# Designing a minibinder for RimM

The target is ribosome maturation factor RimM from Gemmatimonadota.

Target sequence: MTLPDCAAVGRIRRPHGVRGELLLEALTDEPGAIFAPGRRVFQGTPDGALWLDPRTRQPRTLEVKALRPVKDGFLLTLVEIADRTEAEKWNGRCLLVPVEELSEPDDGEVFAHELVGMQLVDADSAAEIGEVVEFYELPQGLLLDFRTPQGRVASLPFVDEFVEDVDREARTIRVRLPDGLLET

Starting binder: RFLLPEEERKEFLKQFDELEKEAKGDKLMSEFVKAVKEAFKKSGGDSDKEKKYRRHFHALYFLFKARNR

Predicted complex (target, then binder):
């Protein structure tokens, strides 16, 4: 199974009305281009990862029907979501698109979504620490969730104290973990 | 012996409060801790979200220690 490399472009805040409209928080500066009628988008988890159906292990796409601005964001209509009962299941979920459909970053910058899938390695030894599986964006900075080879999920603030560098070409993040972070 | 879920939640909130207090002279840390604490409080007992925010608290604790060596 080949999964697309996706980025979160919107977050559903709550249903609007009884016809399945969704109040969308745009996570892109081009929501009109991304959420154009007829475009297909992927269902994401609330944390911005691609959602996979646990039974089929396939991603889910939905078709954009309409997007219109309102004072608190945008009202999004998806073809597959036609009533409030279905819309209520979408509270907090993200919508994703393949990264190839987004603008390139400026030179020397890395989009937060690019960090997902990168390998964390020890800055000194190059030993594998884990793979970034999610990010959590706060006004103050990013928190990365990563999975160790043993399957444990842990978190790391994406700050200079811990992050030595990011190599986009090698898909690696060199870090200096404090003693005890992975112990519990 | 296990704490009841409500007691565990209250105990964890105390840990947030203590870290926030200790980080008072560090604006970045204080704001980070406050943001994660508020997200935890808003999770309303959703065990999956609370498990995530416990991991985030753990990570912030070690950031605090690294910044205050």
């Amino acid at each position: 199974m080949t999964l697309p490399d996706c980025a979160a472009v919107g977050r559903i805040r709550r249903p609007h009305g009884v016809r399945g409209e969704l109040l969308l928080e745009a996570l892109t500066d081009e929501p009109g281009a991304i959420f154009a009628p007829g475009r297909r988008v992927f269902q994401g988890t609330p944390d911005g990862a691609l959602w996979l159906d646990p039974r089929t292990r396939q991603p889910r796409t939905l078709e954009v029907k309409a997007l219109r601005p309102v004072k608190d964001g945008f009202l999004l209509t998806l073809v597959e979501i036609a009533d409030r009962t279905e819309a209520e299941k979408w509270n907090g979920r993200c919508l994703l698109v393949p990264v190839e459909e987004l603008s390139e970053p400026d030179d020397g910058e890395v989009f937060a979504h690019e960090l997902v899938g990168m390998q964390l390695v020890d800055a000194d030894s190059a030993a594998e620490i884990g793979e970034v599986v999610e990010f959590y964006e706060l006004p103050q900075g990013l928190l990365l969730d990563f999975r160790t080879p043993q399957g444990r999920v842990a978190s790391l603030p994406f700050v200079d104290e811990f992050v030595e560098d990011v190599d986009r070409e090698a898909r690696t993040i060199r870090v200096r973990l404090p003693d005890g972070l992975l112990e519990t | 012996r296990f704490l009841l879920p409500e007691e565990e939640r209250k105990e964890f909130l105390k840990q947030f409060d203590e870290l926030e207090k200790e980080a008072k002279g560090d604006k970045l840390m204080s704001e980070f801790v406050k943001a994660v604490k508020e997200a935890f409080k808003k999770s309303g007992g959703d065990s999956d979200k609370e498990k995530k925010y416990r991991r985030h608290f753990h990570a912030l604790y070690f950031l605090f220690k690294a910044r205050n060596r």

All structures and binding outcomes described here are computed, not measured.

## 1. What does F62Y do to the starting binder?

Predicted affinity is about the same, so the starting binder remains the reference, the best design so far. In binder helix 3, either ring rests against the target's Pro178, Gly180 and Leu181. Binder His58 gains a hydrogen bond to the Gly180 backbone, without evident benefit.

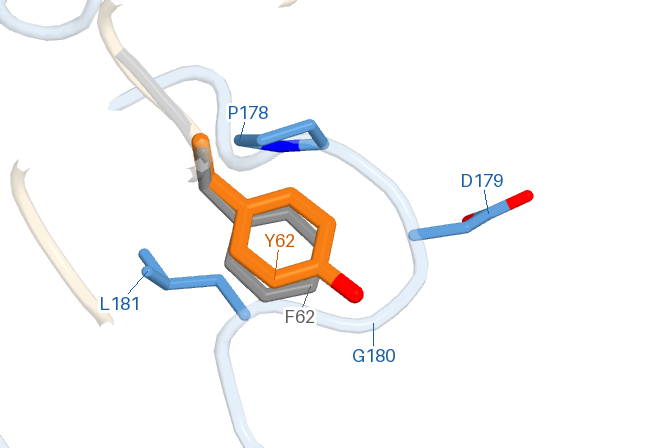
F62Y, with the old side chain gray, the new one orange, and target residues Pro178 to Leu181 blue. The close-ups each come from a single predicted structure, whose polar contacts are dashed; a bond that most other predictions lack is treated as absent in the text.

## 2. How do L63V and R67H fare together?

The pair is predicted to weaken binding. In the reference's helix 3, Leu63 lies against target Pro157, Val159, Glu161 and Phe162, while Arg67 forms a salt bridge with that glutamate. Shorter side chains may not reach these partners, though the mutant cannot be placed reliably on the target.

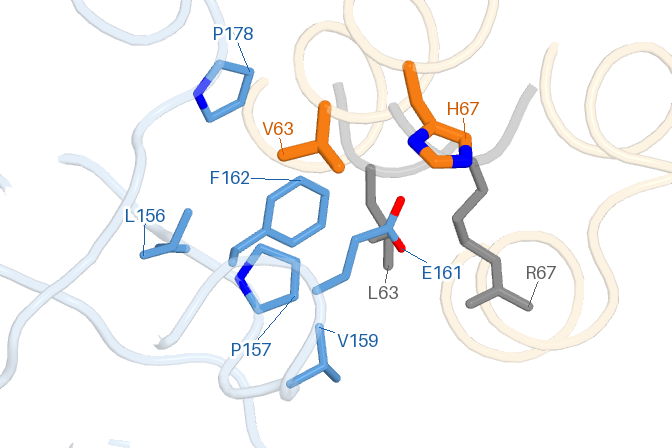
L63V and R67H near target Pro157, Val159, Glu161 and Phe162.

## 3. What happens with E31Y, L60I and R67F?

This mutant scores below the reference, and its position on the target is uncertain. Originally, binder Glu31 in helix 2 meets target Gln140, and binder Leu60 in helix 3 only grazes the surface. Phenylalanine cannot supply Arg67's salt bridge to target Glu161, which is one possible cause.

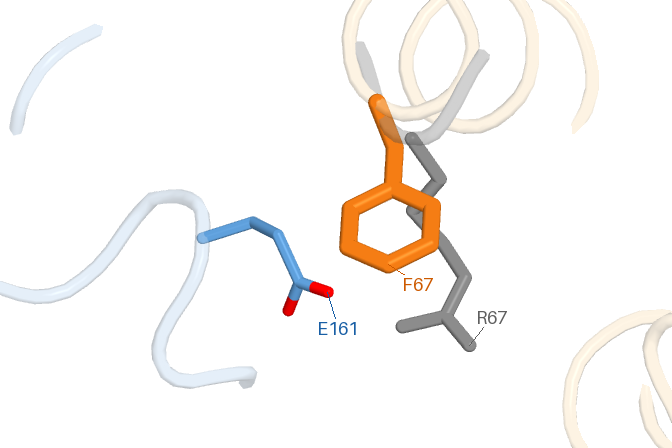
R67F beside target Glu161, with the mutant overlaid on the reference pose.

## 4. What is the effect of F62N, L63H and R67N?

Predicted affinity is lower. No dependable bound arrangement emerges, but polar residues at binder positions 62 and 63 probably suit the target's nonpolar Pro157, Phe162 and Leu181 poorly. The binder also gives up the charge that pairs with target Glu161.

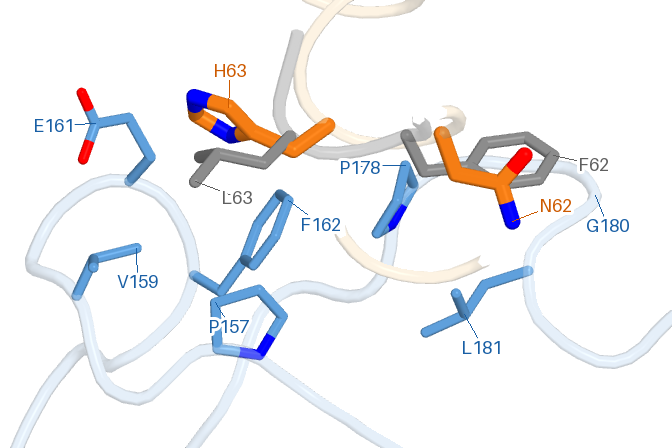
L63H and F62N overlaid on the reference pose, near target Pro157, Phe162 and Leu181.

## 5. How does L28Q affect the binder?

It is predicted to improve binding greatly, and this mutant becomes the reference. Leu28, in binder helix 2, only brushes the target's loop residue Gln140, whereas Gln28 hydrogen-bonds to its backbone. The amide likely helps by satisfying a polar group that leucine cannot.

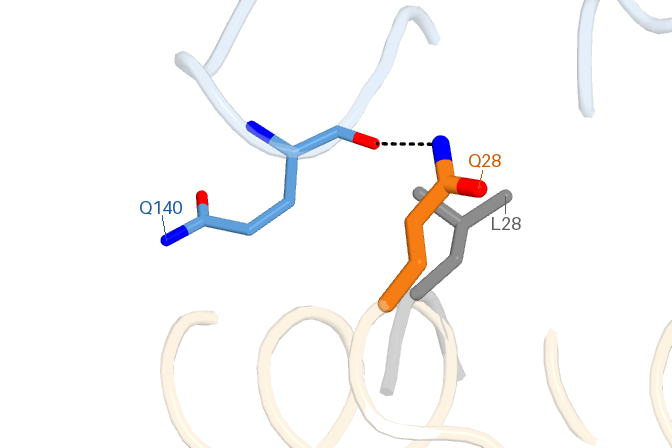
L28Q beside target Gln140, with the old binder overlaid on the new pose.

## 6. What comes of R55M, H56R and A59Q?

The mutant scores far below the reference and has no reliable modelled placement. In the reference's helix 3, Arg55 makes a salt bridge and His56 a hydrogen bond to target Asp145, while Ala59 fits against target Ser155 and Pro157. Disturbing that polar pairing or crowding the alanine's site could each contribute.

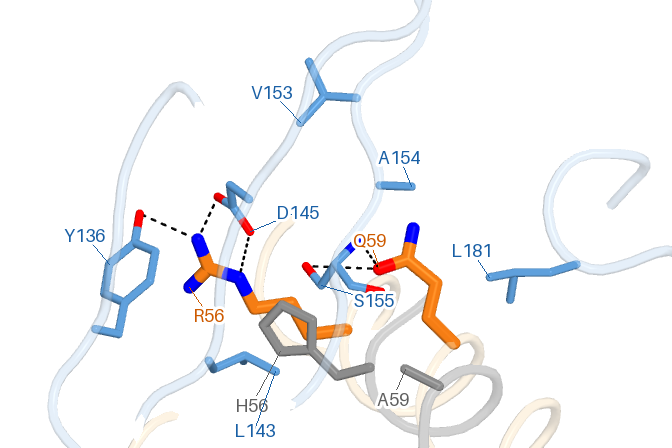
H56R and A59Q among target Tyr136, Leu143, Asp145 and Ser155.

## 7. What do S30F, F32M and A66E change?

Together they are predicted to strengthen binding, and all are carried forward. In binder helix 2, Phe30, like the serine before it, has no lasting target contact. Met32 keeps phenylalanine's contacts with target Leu138 and Gly141 but loses Leu143. Nearby, binder Ala35 now meets target Pro139, and binder Val36 meets Leu138.

In helix 3, Glu66 retains contact with target Phe162 and, along with binder Leu63, picks up target Glu161. Flexible methionine may let helix 2 settle against the target, but no replacement can be credited alone.

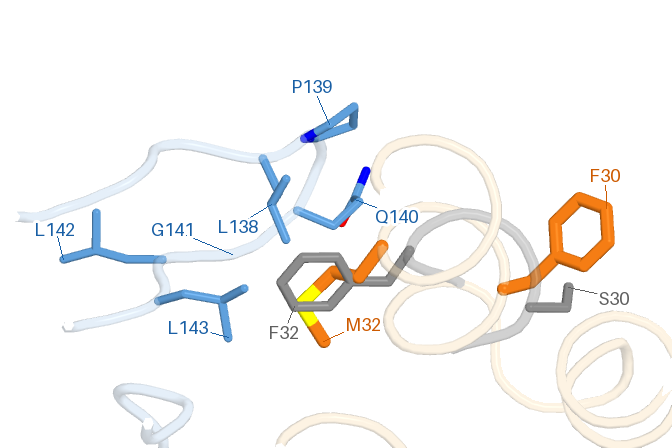
F32M and S30F with target residues Leu138 to Leu143.

## 8. How do A35G and R54Q fare?

Predicted binding is essentially unchanged, and the reference stays. Binder Gly35 lacks the methyl group that touches target Pro139, and position 54 in helix 3 makes no steady contact either way. Binder Met32 gains target Leu143 while binder Arg55 loses its salt bridge to Asp145, changes that may offset each other.

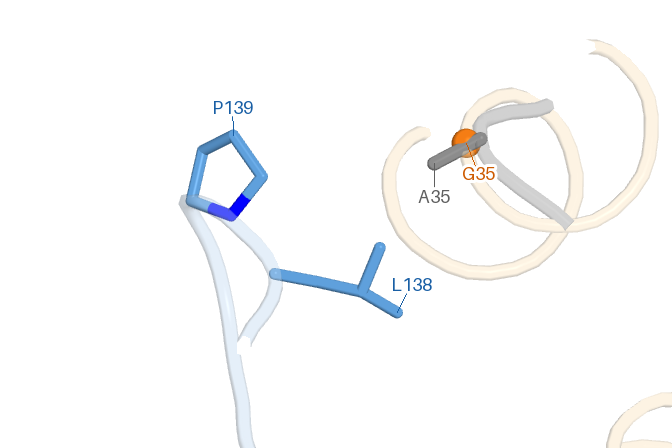
A35G near target Leu138 and Pro139.

## 9. What follows from Q28E, E31Q and K52I?

These replacements are predicted to impair binding. Binder Glu28 still touches target Gln140 but loses the backbone hydrogen bond, probably because a carboxylate cannot donate one. Binder Met32 also loses target Gly141. A new hydrogen bond from binder Gln31 to Gln140, and packing of binder Ile52 against target Tyr136, apparently do not compensate.

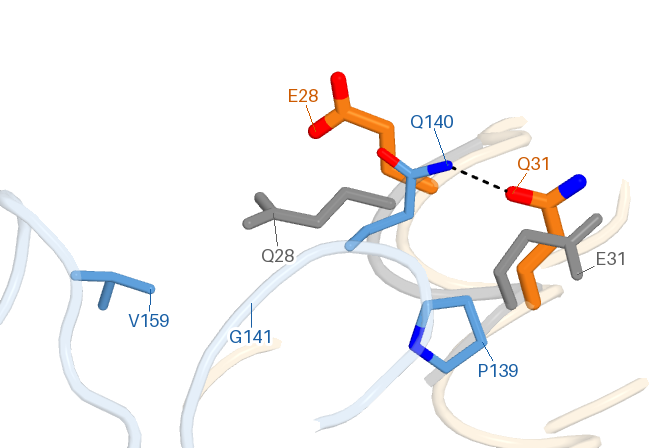
Q28E and E31Q near target Pro139, Gln140 and Gly141.

## 10. What happens with E50Y and K52R?

Predicted affinity is higher, and both helix 3 replacements enter the reference. Binder Lys52 hardly reaches target Asp145, whereas Arg52 lies against target Tyr136 and hydrogen-bonds to it. Arginine's broad, flat end group is the likelier contributor, since neither residue at binder position 50 holds a target contact, but it is not tested alone.

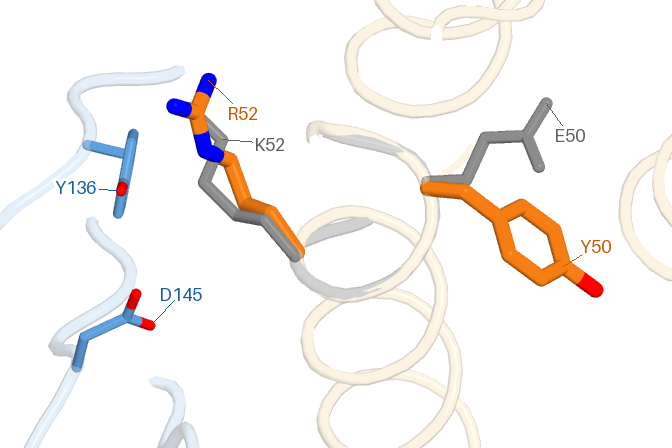
K52R and E50Y with target Tyr136 and Asp145.

## 11. What is the effect of K27E and A35I?

They are predicted to weaken binding sharply. In binder helix 2, Glu27 loses lysine's faint contact with target Gln140, and Ile35 reaches target Leu138 as well as Pro139. However, binder Gln28 loses its hydrogen bond, and Met32 and Val36 lose packing. The branched isoleucine may wedge the helix away, outweighing new salt bridges from binder Arg52 to target Glu134 and Asp145.

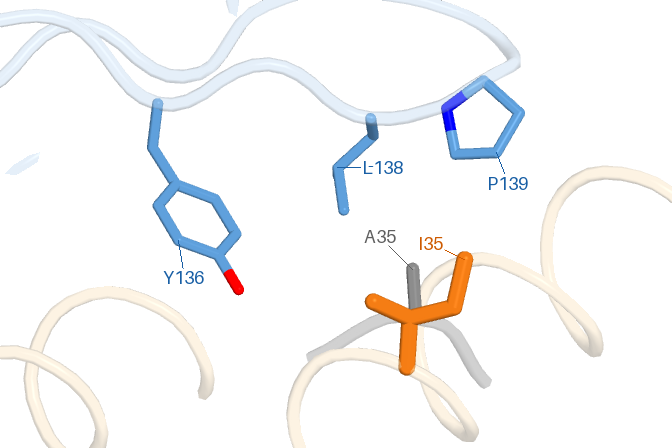
A35I near target Tyr136, Leu138 and Pro139.

## 12. What if A35I is paired with V36A?

This mutant scores far below the reference. Binder Ile35 only skims target Pro139, binder positions 32 and 36 lose target Leu138, and Gln28's hydrogen bond to the target disappears again. Both Ile35 mutants suggest that bulk fits poorly here, though each carries a second replacement.

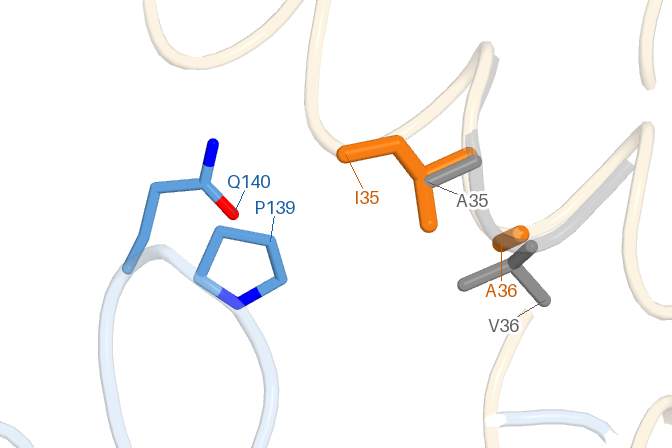
A35I and V36A near target Pro139 and Gln140, with the old binder overlaid on the new pose.

## 13. What does F62L do?

It scores about level with the reference and is not kept. Binder Leu62 covers the same target residues as phenylalanine, while binder His58 shifts its hydrogen bond from the backbone of target Leu181 to that of Gly180. With tyrosine also tolerated, this site seems to need nonpolar surface more than a particular ring.

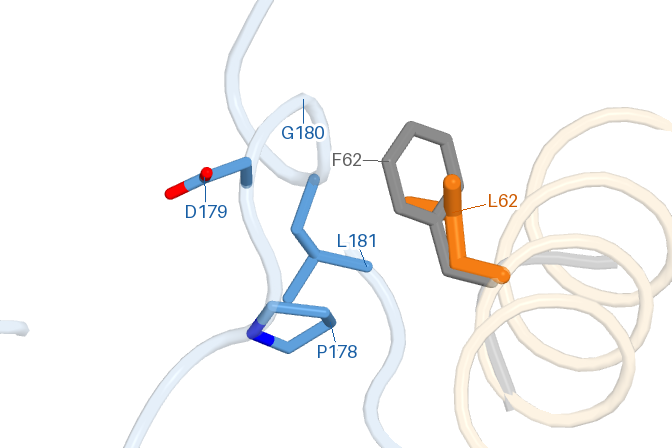
F62L beside target residues Pro178 to Leu181.

## 14. What comes of K34R and A35G?

Predicted affinity barely moves, so the reference stands. In binder helix 2, neither lysine nor arginine at 34 engages the target steadily, and Gly35 only brushes target Leu138 and Pro139. Shrinking this residue again appears tolerable.

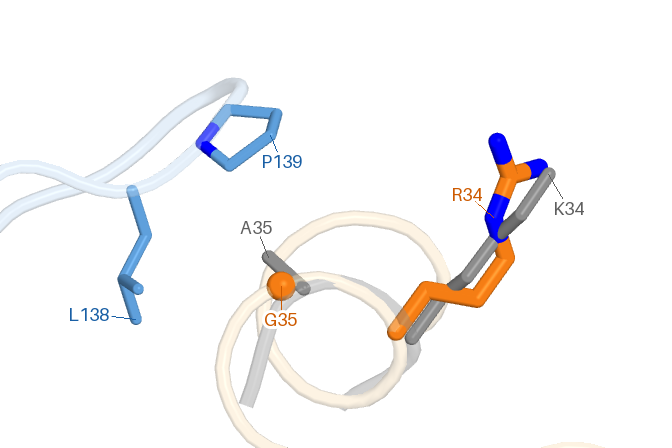
A35G and K34R with target Leu138 and Pro139.

## 15. How do Q28L and M32F affect the binder?

Restoring these starting residues is predicted to impair binding. Binder Leu28 cannot hydrogen-bond to target Gln140 and instead meets target Val159 and Glu161. Binder Phe32 trades target Gly141 for Pro157 and Val159, while binder Ala35 and Val36 lose their packing. This pattern suggests that helix 2 shifts across the target.

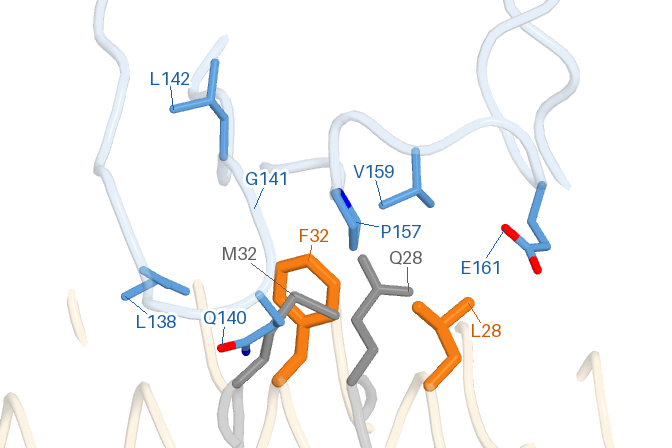
M32F and Q28L among target Leu138, Gln140, Pro157, Val159 and Glu161.

## 16. What do Q28E and E66A change?

Predicted affinity is lower than the reference's. Binder Glu28 again lacks the hydrogen bond to the target's Gln140 backbone, and binder Glu31 and Met32 lose contact with that loop. Binder Ala66 keeps target Phe162 but not Glu161. The result fits a need for an amide at position 28, although E66A may contribute.

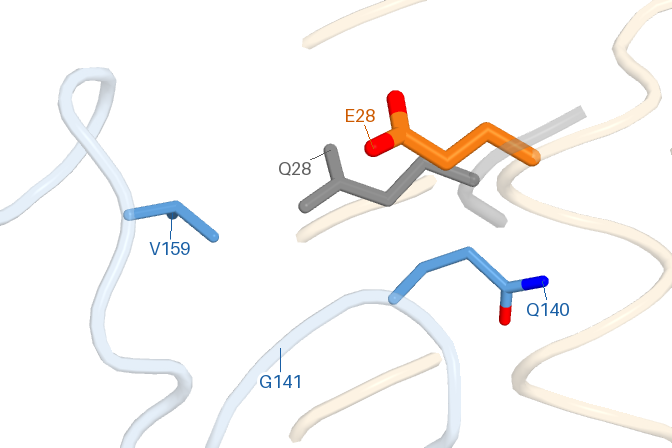
Q28E near target Gln140, Gly141 and Val159.

## Which design scores highest overall?

Mutant 10 does, with predicted binding far stronger than the starting binder's. It carries L28Q, S30F, F32M, E50Y, K52R and A66E.

Final binder: RFLLPEEERKEFLKQFDELEKEAKGDKQMFEMVKAVKEAFKKSGGDSDKYKRYRRHFHALYFLFKERNR

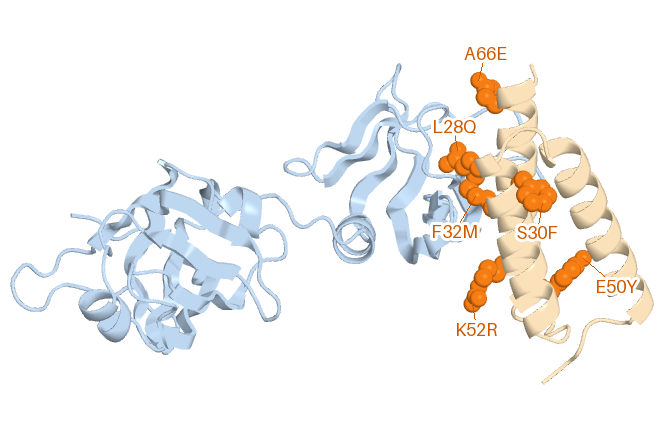
The final complex, with the target pale blue, the binder pale orange, and side chains that differ from the start as orange spheres.

## What does RimM want from a binder?

In binder helix 2, the predictions most clearly favor glutamine at 28, hydrogen-bonded to the target's Gln140 backbone. They also favor a small residue at 35, with nonpolar Met32 and Val36 against target Leu138.

In binder helix 3, they favor Arg52 against target Tyr136, Arg55 and His56 paired with target Asp145, and a small Ala59. Further along, the preferred binder has a sizeable hydrophobic residue at 62, Leu63 on the target's patch from Pro157 to Phe162, and a positive Arg67 opposite target Glu161. Most of these preferences are inferred from combined replacements, and the separate value of binder Phe30, Tyr50 and Glu66 is unknown.

The predictions argue against leucine or glutamate at binder position 28, isoleucine at 35, polar residues at both 62 and 63, and combinations that remove the arginines at 55 or 67.